Biochemist: An arginine stands at the end of a target helix, just before a short loop, with a nanobody gathered around it. The target is a helix-turn-helix domain-containing protein from Clostridium.

The target sequence: MSRKSKVSTEIKVQAVEDYLRGIKSLSEISNELNIYKSAISAWVRKYKTFGKEGLLNKGYNISYSAQLKTQ

The starting nanobody: QVQLQESGGGLVQAGGSLRLSCTTSGLTSSINVLSWFRQAPGEEREFVGAIRVRSGRTDYADSVKGRFTISRDNAKNTFYLQMNSLKTEDTAVYYCAARAFKPDGDDDDHLYWGQGTQVTVSS

The predicted pose of the binder on its target:
């Protein structure tokens, strides 16, 4: 089963920018990448907060960052 | 559902200006992004620019940055594309599109499209 996190930073950035530009819906991105909408929504939030650096695969764990924000 | 209608297209000389309008109706409060696209004959549809409705932030394709401006009339359900310093390469059918949340979908969304308006830039 290949739902493991294999999405490169470049693919995440493109997906988020397509979403924010209204080029694609959340549903379209989810289907194209085979990624849950909730994960894509999290990428959008990180991008809005930290820019492209928020989407790095190492050193930027979504669960870690989310816990820090909820303080 | 959301309906979109473009207007304001026409013939203009290079170096001139033109303002396109996109009038929205229906469930307009569900729109979160309003975008402009264009398509020349034999080419793929190209992103031109977008406005994020809640924040007012805008974004533009590099080819139009500094020449085109998206704005909104808050009292009306209308968005504008101001096109200045027009070039023959800007000749295309221009479309507005809206991404909107469906009323009964949790994270479900949909893209709605207008019919398009022709812009022709003559040299």
């Amino acid at each position: 089963m290949s739902r493991k996190s294999k999405v490169s930073t470049e693919i995440k950035v493109q997906a988020v920018e397509d979403y924010l530009r209204g080029i694609k819906s959340l549903s379209e991105i989810s289907n194209e990448l085979n990624i849950y909408k909730s994960a894509i929504s999290a990428w959008v939030r990180k991008y809005k907060t930290f820019g492209k650096e928020g989407l790095l695969n190492k050193g930027y764990n979504i669960s870690y960052s989310a816990q820090l924000k909820t303080q | 559902q959301v309906q979109l209608q473009e207007s304001g297209g026409g013939l203009v000389q290079a170096g001139g200006s033109l303002r396109l309008s996109c009038t929205t109706s229906g469930l307009t409060s569900s729109i979160n992004v309003l975008s402009w696209f264009r398509q020349a004959p034999g080419e793929e549809r190209e992103f031109v620019g977008a406005i994020r409705v809640r924040s007012g932030r805008t974004d533009y394709a590099d080819s139009v940055k500094g020449r085109f401006t998206i704005s909104r009339d808050n009292a009306k359900n209308t968005f504008y594309l101001q096109m200045n310093s027009l070039k023959t390469e800007d000749t295309a059918v221009y479309y507005c599109a809206a991404r909107a949340f469906k009323p009964d979908g949790d994270d479900d969304d949909h893209l709605y499209w207008g019919q398009g308006t022709q812009v022709t830039v003559s040299s």

Numbering runs sequentially along each chain, not by an antibody scheme. How do the two meet?

Structural biologist: That is the target's Arg21. It lies against the nanobody's Phe47, Ala50 and Asp59, forms a salt bridge with Asp59, and accepts a backbone hydrogen bond from Ser35. The nanobody's CDR3 reaches the target's Tyr19, the stretch from Lys24 to Ser27, and Lys37. All structures and binding effects here are computed, not measured, and may be mistaken.

Biochemist: What does Arg99Leu do in the nanobody's CDR3?

Structural biologist: The mutant scores above the starting sequence and becomes the working design. Arginine lay against the target's Tyr19 and Ser25 and hydrogen-bonded to the Tyr19 backbone. Leucine gives up that bond, keeps both packing partners and adds Gly22. Elsewhere, the nanobody's Val33 gains the target's Leu20, while Leu111 loses Lys24. A compact, nonpolar side chain probably suits this spot better than a long, charged one.

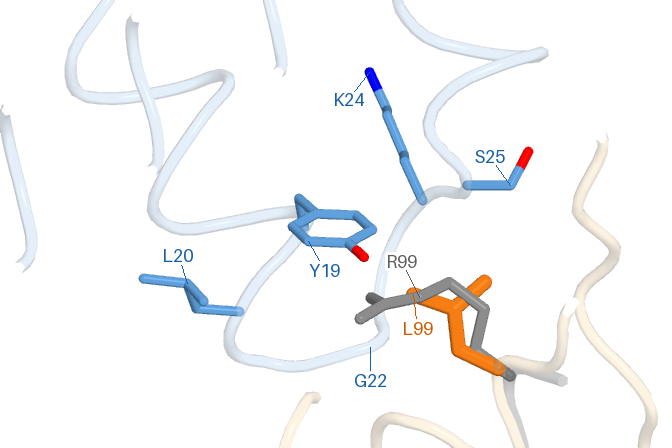
Arg99Leu near the target's Tyr19, Gly22 and Ser25, with the old side chain gray, the new one orange and target residues blue. In every panel, a dashed line is a polar contact in that particular model; a bond that most other predictions lack is treated as absent in the text.

Biochemist: And Asp109Tyr, further along CDR3?

Structural biologist: It scores far below the working design. Aspartate nestles against the target's Ser25 and Leu26 and hydrogen-bonds to the backbone of Leu26 and Ser27. A small carboxylate is well suited to the exposed amide groups at the start of a helix, and a bulky ring presumably is not. The mutant has no reliably predicted binding position.

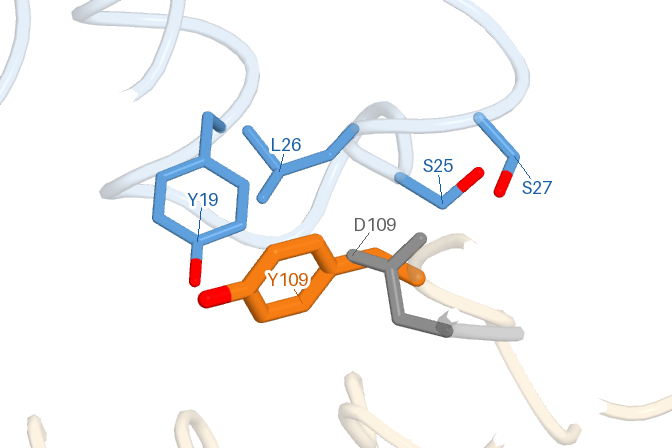
Asp109Tyr, laid onto the earlier design's pose, beside the target's Ser25, Leu26 and Ser27.

Biochemist: What about Asp106Gly in the same loop?

Structural biologist: This mutant scores above the working design and takes its place. Neither residue makes a lasting contact with the target, so the contacts do not explain the gain. Glycine might let the loop bend more easily, or relieve repulsion among its aspartates.

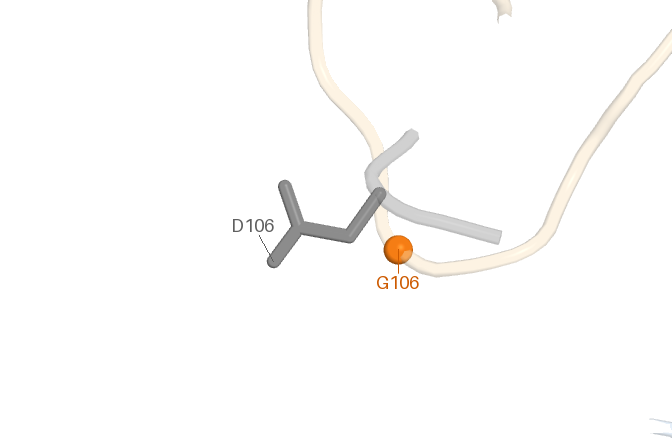
Asp106Gly, with the old binder laid onto the new pose and no target residue near enough to draw.

Biochemist: How does Asn32Tyr fare in CDR1?

Structural biologist: Its score falls far below the working design's. Asparagine hydrogen-bonds to the target's Tyr19, and tyrosine does too, while also leaning against that residue. But the nanobody's Ser35 loses its bond to the Arg21 backbone. The ring may gain its local contact by shifting the fit at a more important place.

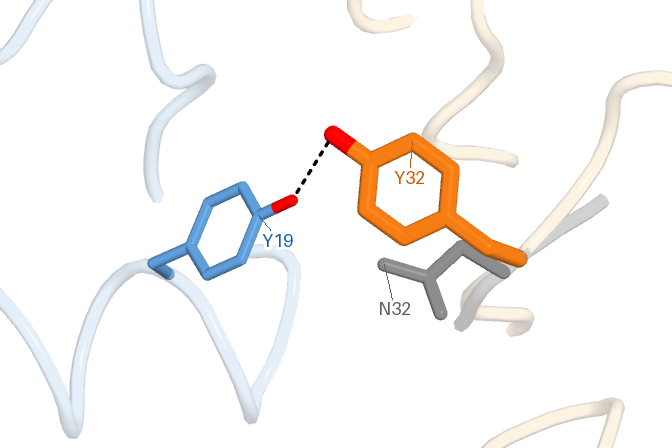
Asn32Tyr beside the target's Tyr19.

Biochemist: Back at nanobody position 109, what about Asp109Leu?

Structural biologist: That scores far below the working design. Aspartate sits against the target's Ser25 and Leu26 and bonds to the Leu26 backbone, whereas the leucine mutant cannot be placed with confidence. Leucine is much closer to aspartate in size than tyrosine is, so the missing carboxylate is the likelier common cause.

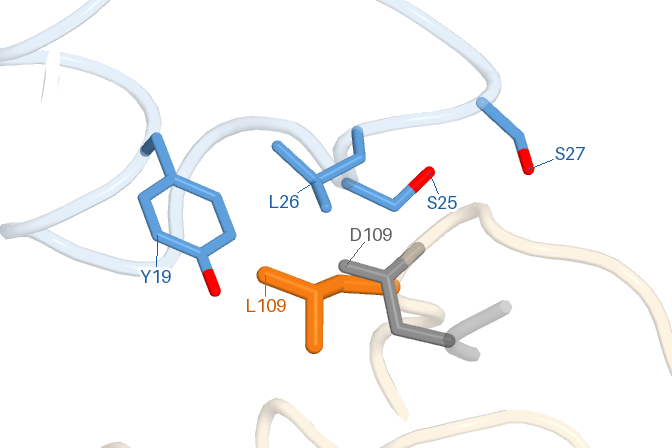
Asp109Leu, laid onto the earlier design's pose, near the target's Ser25, Leu26 and Ser27.

Biochemist: And Leu99Phe in CDR3?

Structural biologist: Phenylalanine puts the score far below the working design's. Leucine rests on the target's Tyr19 and Ser25, but with the ring there, the predictions settle on no dependable arrangement. Being hydrophobic is apparently not enough, and the space may be too tight for a rigid aromatic group.

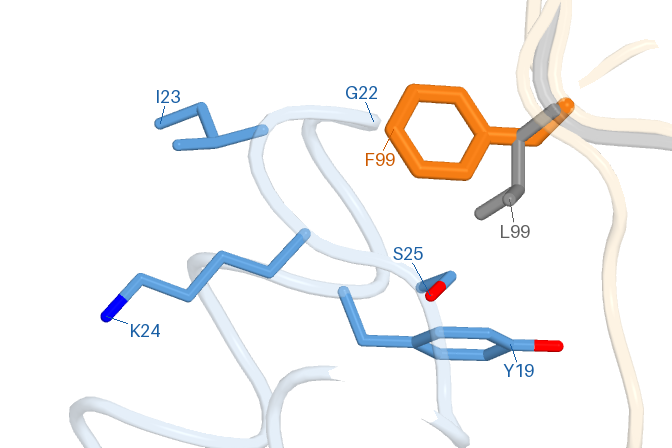
Leu99Phe, laid onto the earlier design's pose, near the target's Tyr19 and Gly22 through Ser25.

Biochemist: What happens with Ser35Arg in CDR1?

Structural biologist: The mutant scores far below the working design. Serine's short hydroxyl reaches the backbone of the target's Arg21, while the arginine mutant's docking is uncertain. A long side chain probably has no room here, and it would bring positive charge toward an already positive stretch.

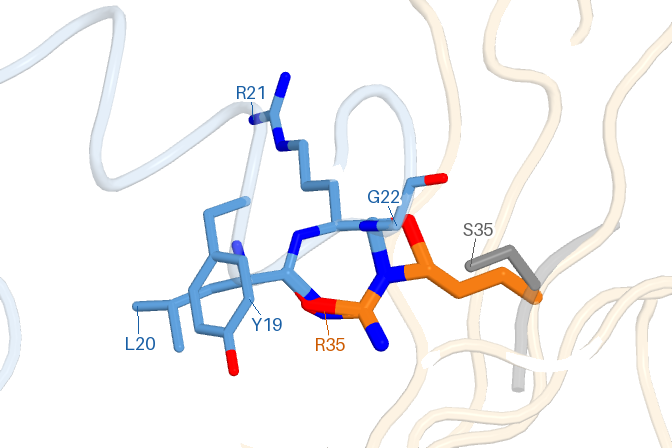
Ser35Arg near the target's Tyr19, Leu20, Arg21 and Gly22.

Biochemist: Does Leu111Ile in CDR3 make a difference?

Structural biologist: It scores above the working design and is carried forward. Leucine only grazed the target's Gly22 and Ile23, whereas isoleucine settles against Lys24. The nanobody's Asp107 also gains a salt bridge to the target's Lys37, and Asp109 gains a hydrogen bond to Ser27. Branching nearer the backbone may position the whole loop more favorably.

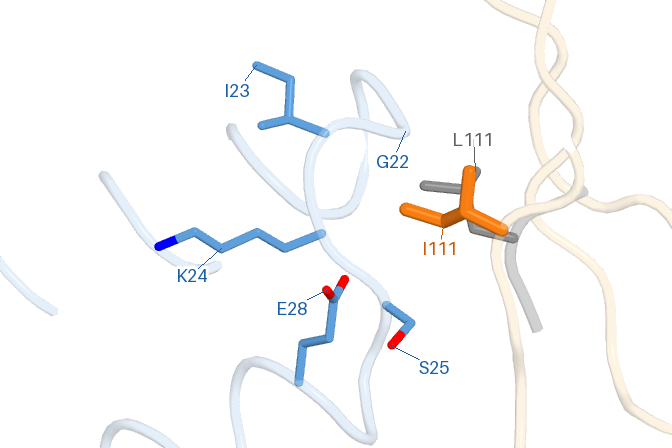
Leu111Ile beside the target's Gly22 through Ser25 and Glu28.

Biochemist: With that isoleucine in place, what does Ser35Arg do?

Structural biologist: Again the score is far below the working design's. Serine still bonds to the target's Arg21 backbone, and arginine still leaves the complex without a trustworthy model. The change in CDR3 does not appear to make room for it.

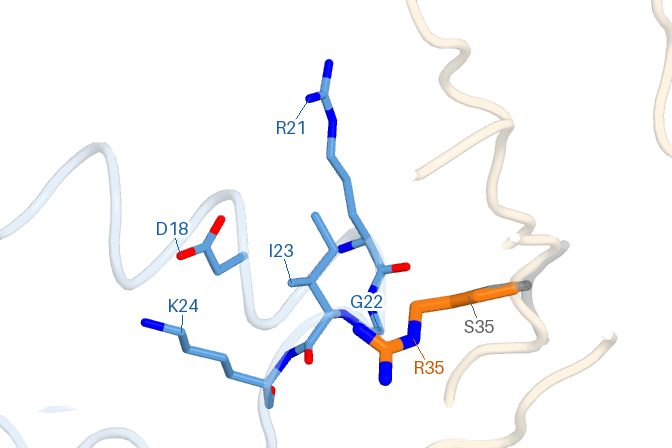
Ser35Arg, laid onto the earlier design's pose, near the target's Asp18 and Arg21 through Lys24.

Biochemist: What about Val33Leu, nearby in CDR1?

Structural biologist: This one scores far below the working design. Valine fits against the target's Leu20 and Gly22, but leucine meets Arg21 instead. The nanobody's Ala50 and Asp59 stop packing against Arg21, Gly22 trades the nanobody's Leu99 for Phe37, and the nanobody's Arg52 comes near the like-charged target Lys48. One extra carbon seems to push the interface out of register.

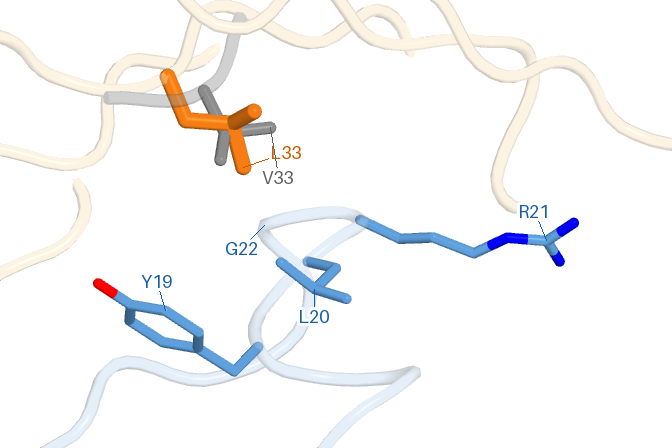
Val33Leu near the target's Tyr19, Leu20, Arg21 and Gly22.

Biochemist: And Ser35Asn, which keeps that nanobody position polar?

Structural biologist: Asparagine scores far below the working design. In place of serine's bond to the target's Arg21 backbone, there is no convincing docked structure to inspect. Since a neutral amide fares poorly just as arginine does, size and bonding geometry probably matter more here than charge.

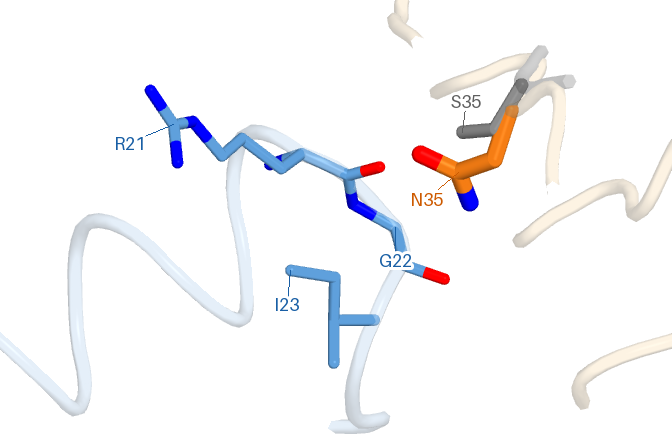
Ser35Asn, laid onto the earlier design's pose, near the target's Arg21, Gly22 and Ile23.

Biochemist: How does His110Ala in CDR3 compare?

Structural biologist: It scores about level with the working design, which keeps histidine. Both residues merely brush the target's Ser25, and the nanobody's Val33 picks up a contact with Arg21 to no clear benefit. The histidine ring seems to contribute little.

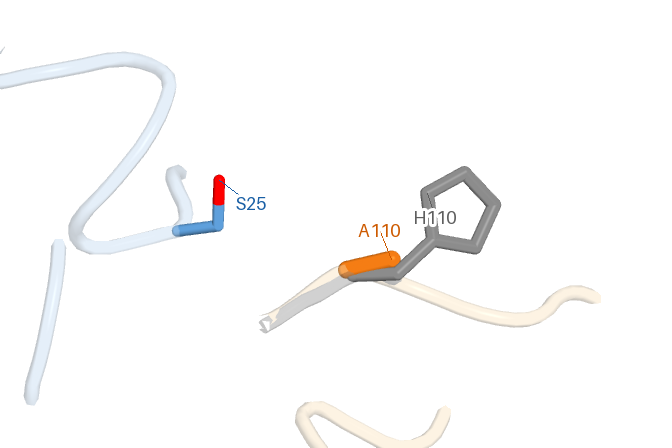
His110Ala beside the target's Ser25.

Biochemist: And Arg54Lys in CDR2?

Structural biologist: The score is essentially unchanged, so arginine stays. Neither side chain engages the target consistently, and the replacement preserves the charge, so little at the interface is altered.

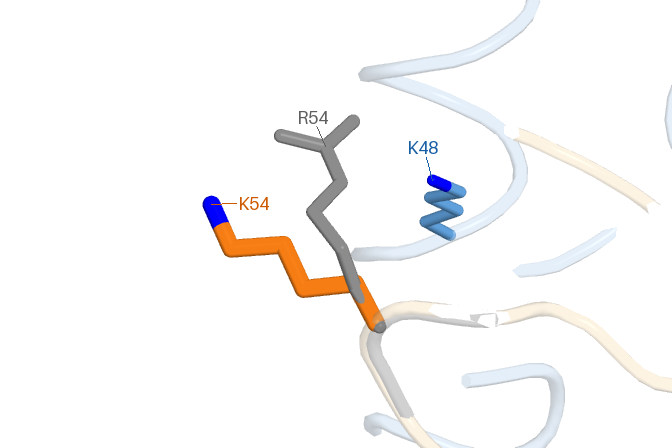
Arg54Lys with the target's Lys48.

Biochemist: What does the same swap do at Arg52Lys?

Structural biologist: There the mutant scores far below the working design. Both side chains lie against the target's Leu20, but with lysine the nanobody's Val33 loses its own contact with Leu20. Arginine's flat guanidinium group may help organize this patch, though the contacts only partly explain so large a drop.

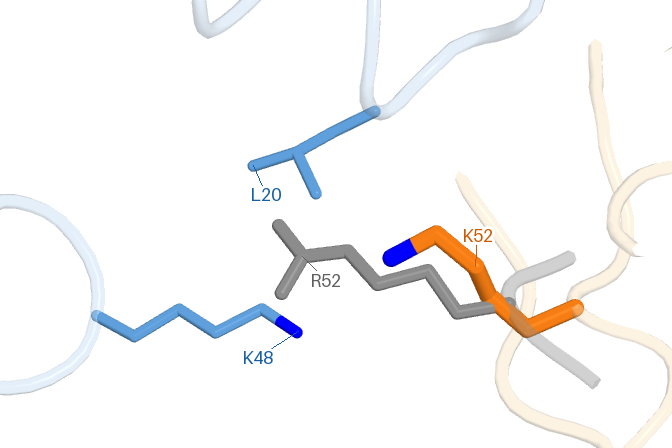
Arg52Lys near the target's Leu20 and Lys48.

Biochemist: What about Ile111Asn in CDR3?

Structural biologist: It scores below the working design. Isoleucine presses against the target's Lys24, while asparagine only skims Gly22 through Ser25 and Glu28. Lysine has a hydrocarbon stem that a nonpolar neighbor can cover, and a small amide is probably a poorer match for it.

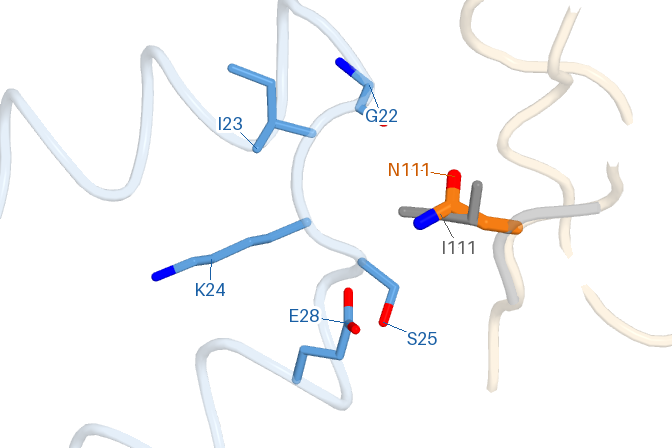
Ile111Asn beside the target's Gly22 through Ser25 and Glu28.

Biochemist: And Lys102Thr, earlier in CDR3?

Structural biologist: This mutant scores on a par with the working design and is not adopted. Neither lysine nor threonine holds a contact with the target, which is consistent with the lost charge making little difference.

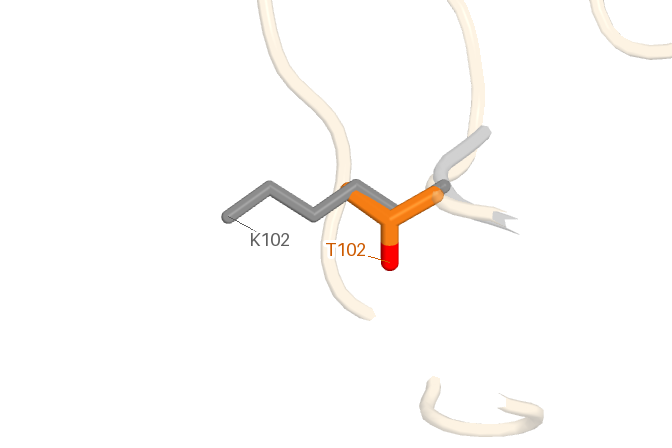
Lys102Thr, with no target residue near enough to draw.

Biochemist: What comes of Val33Ala in CDR1?

Structural biologist: A score far below the working design's. Valine covers the target's Leu20 and Gly22, and alanine hardly reaches Leu20. Taken with the leucine mutant, this suggests a closely sized space that alanine underfills and leucine overfills.

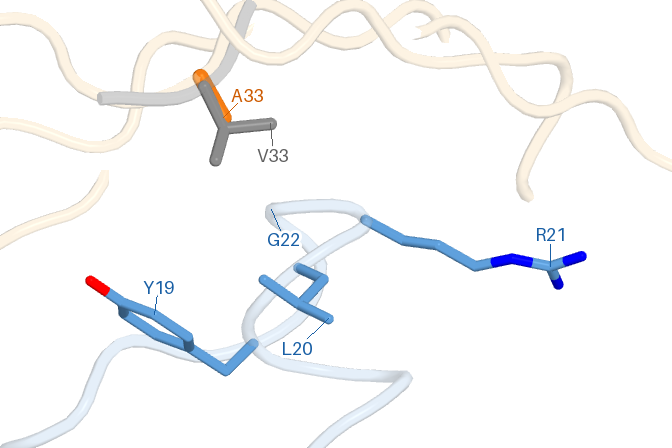
Val33Ala near the target's Tyr19, Leu20, Arg21 and Gly22.

Biochemist: How about Asp108Asn in CDR3?

Structural biologist: It scores much the same as the working design, so aspartate remains. A salt bridge to the target's Lys37 becomes a hydrogen bond to the same residue. A neutral polar partner seems sufficient, perhaps because the nanobody's Asp107 offers negative charge next door.

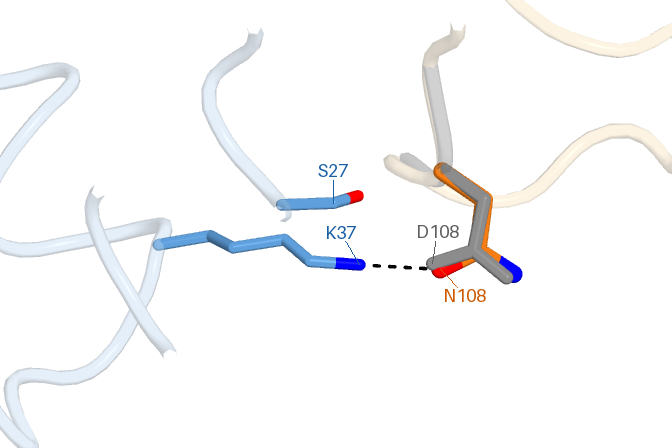
Asp108Asn near the target's Ser27 and Lys37.

Biochemist: Which design comes out best overall?

Structural biologist: The one carrying Arg99Leu, Asp106Gly and Leu111Ile. It scores far above the starting nanobody, and its interface is predicted with confidence.

Its sequence: QVQLQESGGGLVQAGGSLRLSCTTSGLTSSINVLSWFRQAPGEEREFVGAIRVRSGRTDYADSVKGRFTISRDNAKNTFYLQMNSLKTEDTAVYYCAALAFKPDGGDDDHIYWGQGTQVTVSS

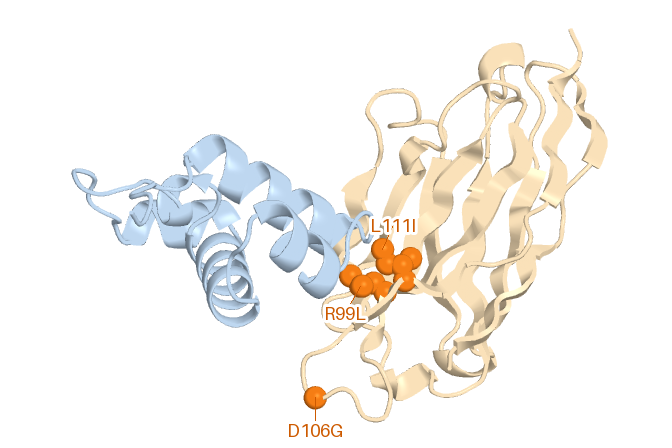
The final complex, with the target pale blue, the nanobody pale orange and the side chains that differ from the start as orange spheres.

Biochemist: So what does this target want from a binder?

Structural biologist: The predictions favor a close fit around the target's Tyr19 through Ser27. On the nanobody, that means valine at 33 against Leu20 and Gly22, serine at 35 for the Arg21 backbone, and arginine at 52 beside Leu20. Phe37, Phe47, Ala50 and Asp59 complete the modelled seat for the target's Arg21 and Ile23, though no mutant tests them.

In CDR3, they favor leucine at 99 against the target's Tyr19, Gly22 and Ser25, aspartate at 109 for the Leu26 and Ser27 backbone, and isoleucine at 111 against Lys24. Asp107 and Asp108 pair with the target's Lys37, although asparagine serves about as well at 108. Glycine is preferred to aspartate at 106 without touching the target, and positions 54, 102 and 110 tolerate the replacements tried.

The predictions argue against an aromatic ring at 32 or 99, a larger or smaller side chain at 33, anything bulkier than serine at 35, lysine at 52, loss of the carboxylate at 109, and a polar amide at 111.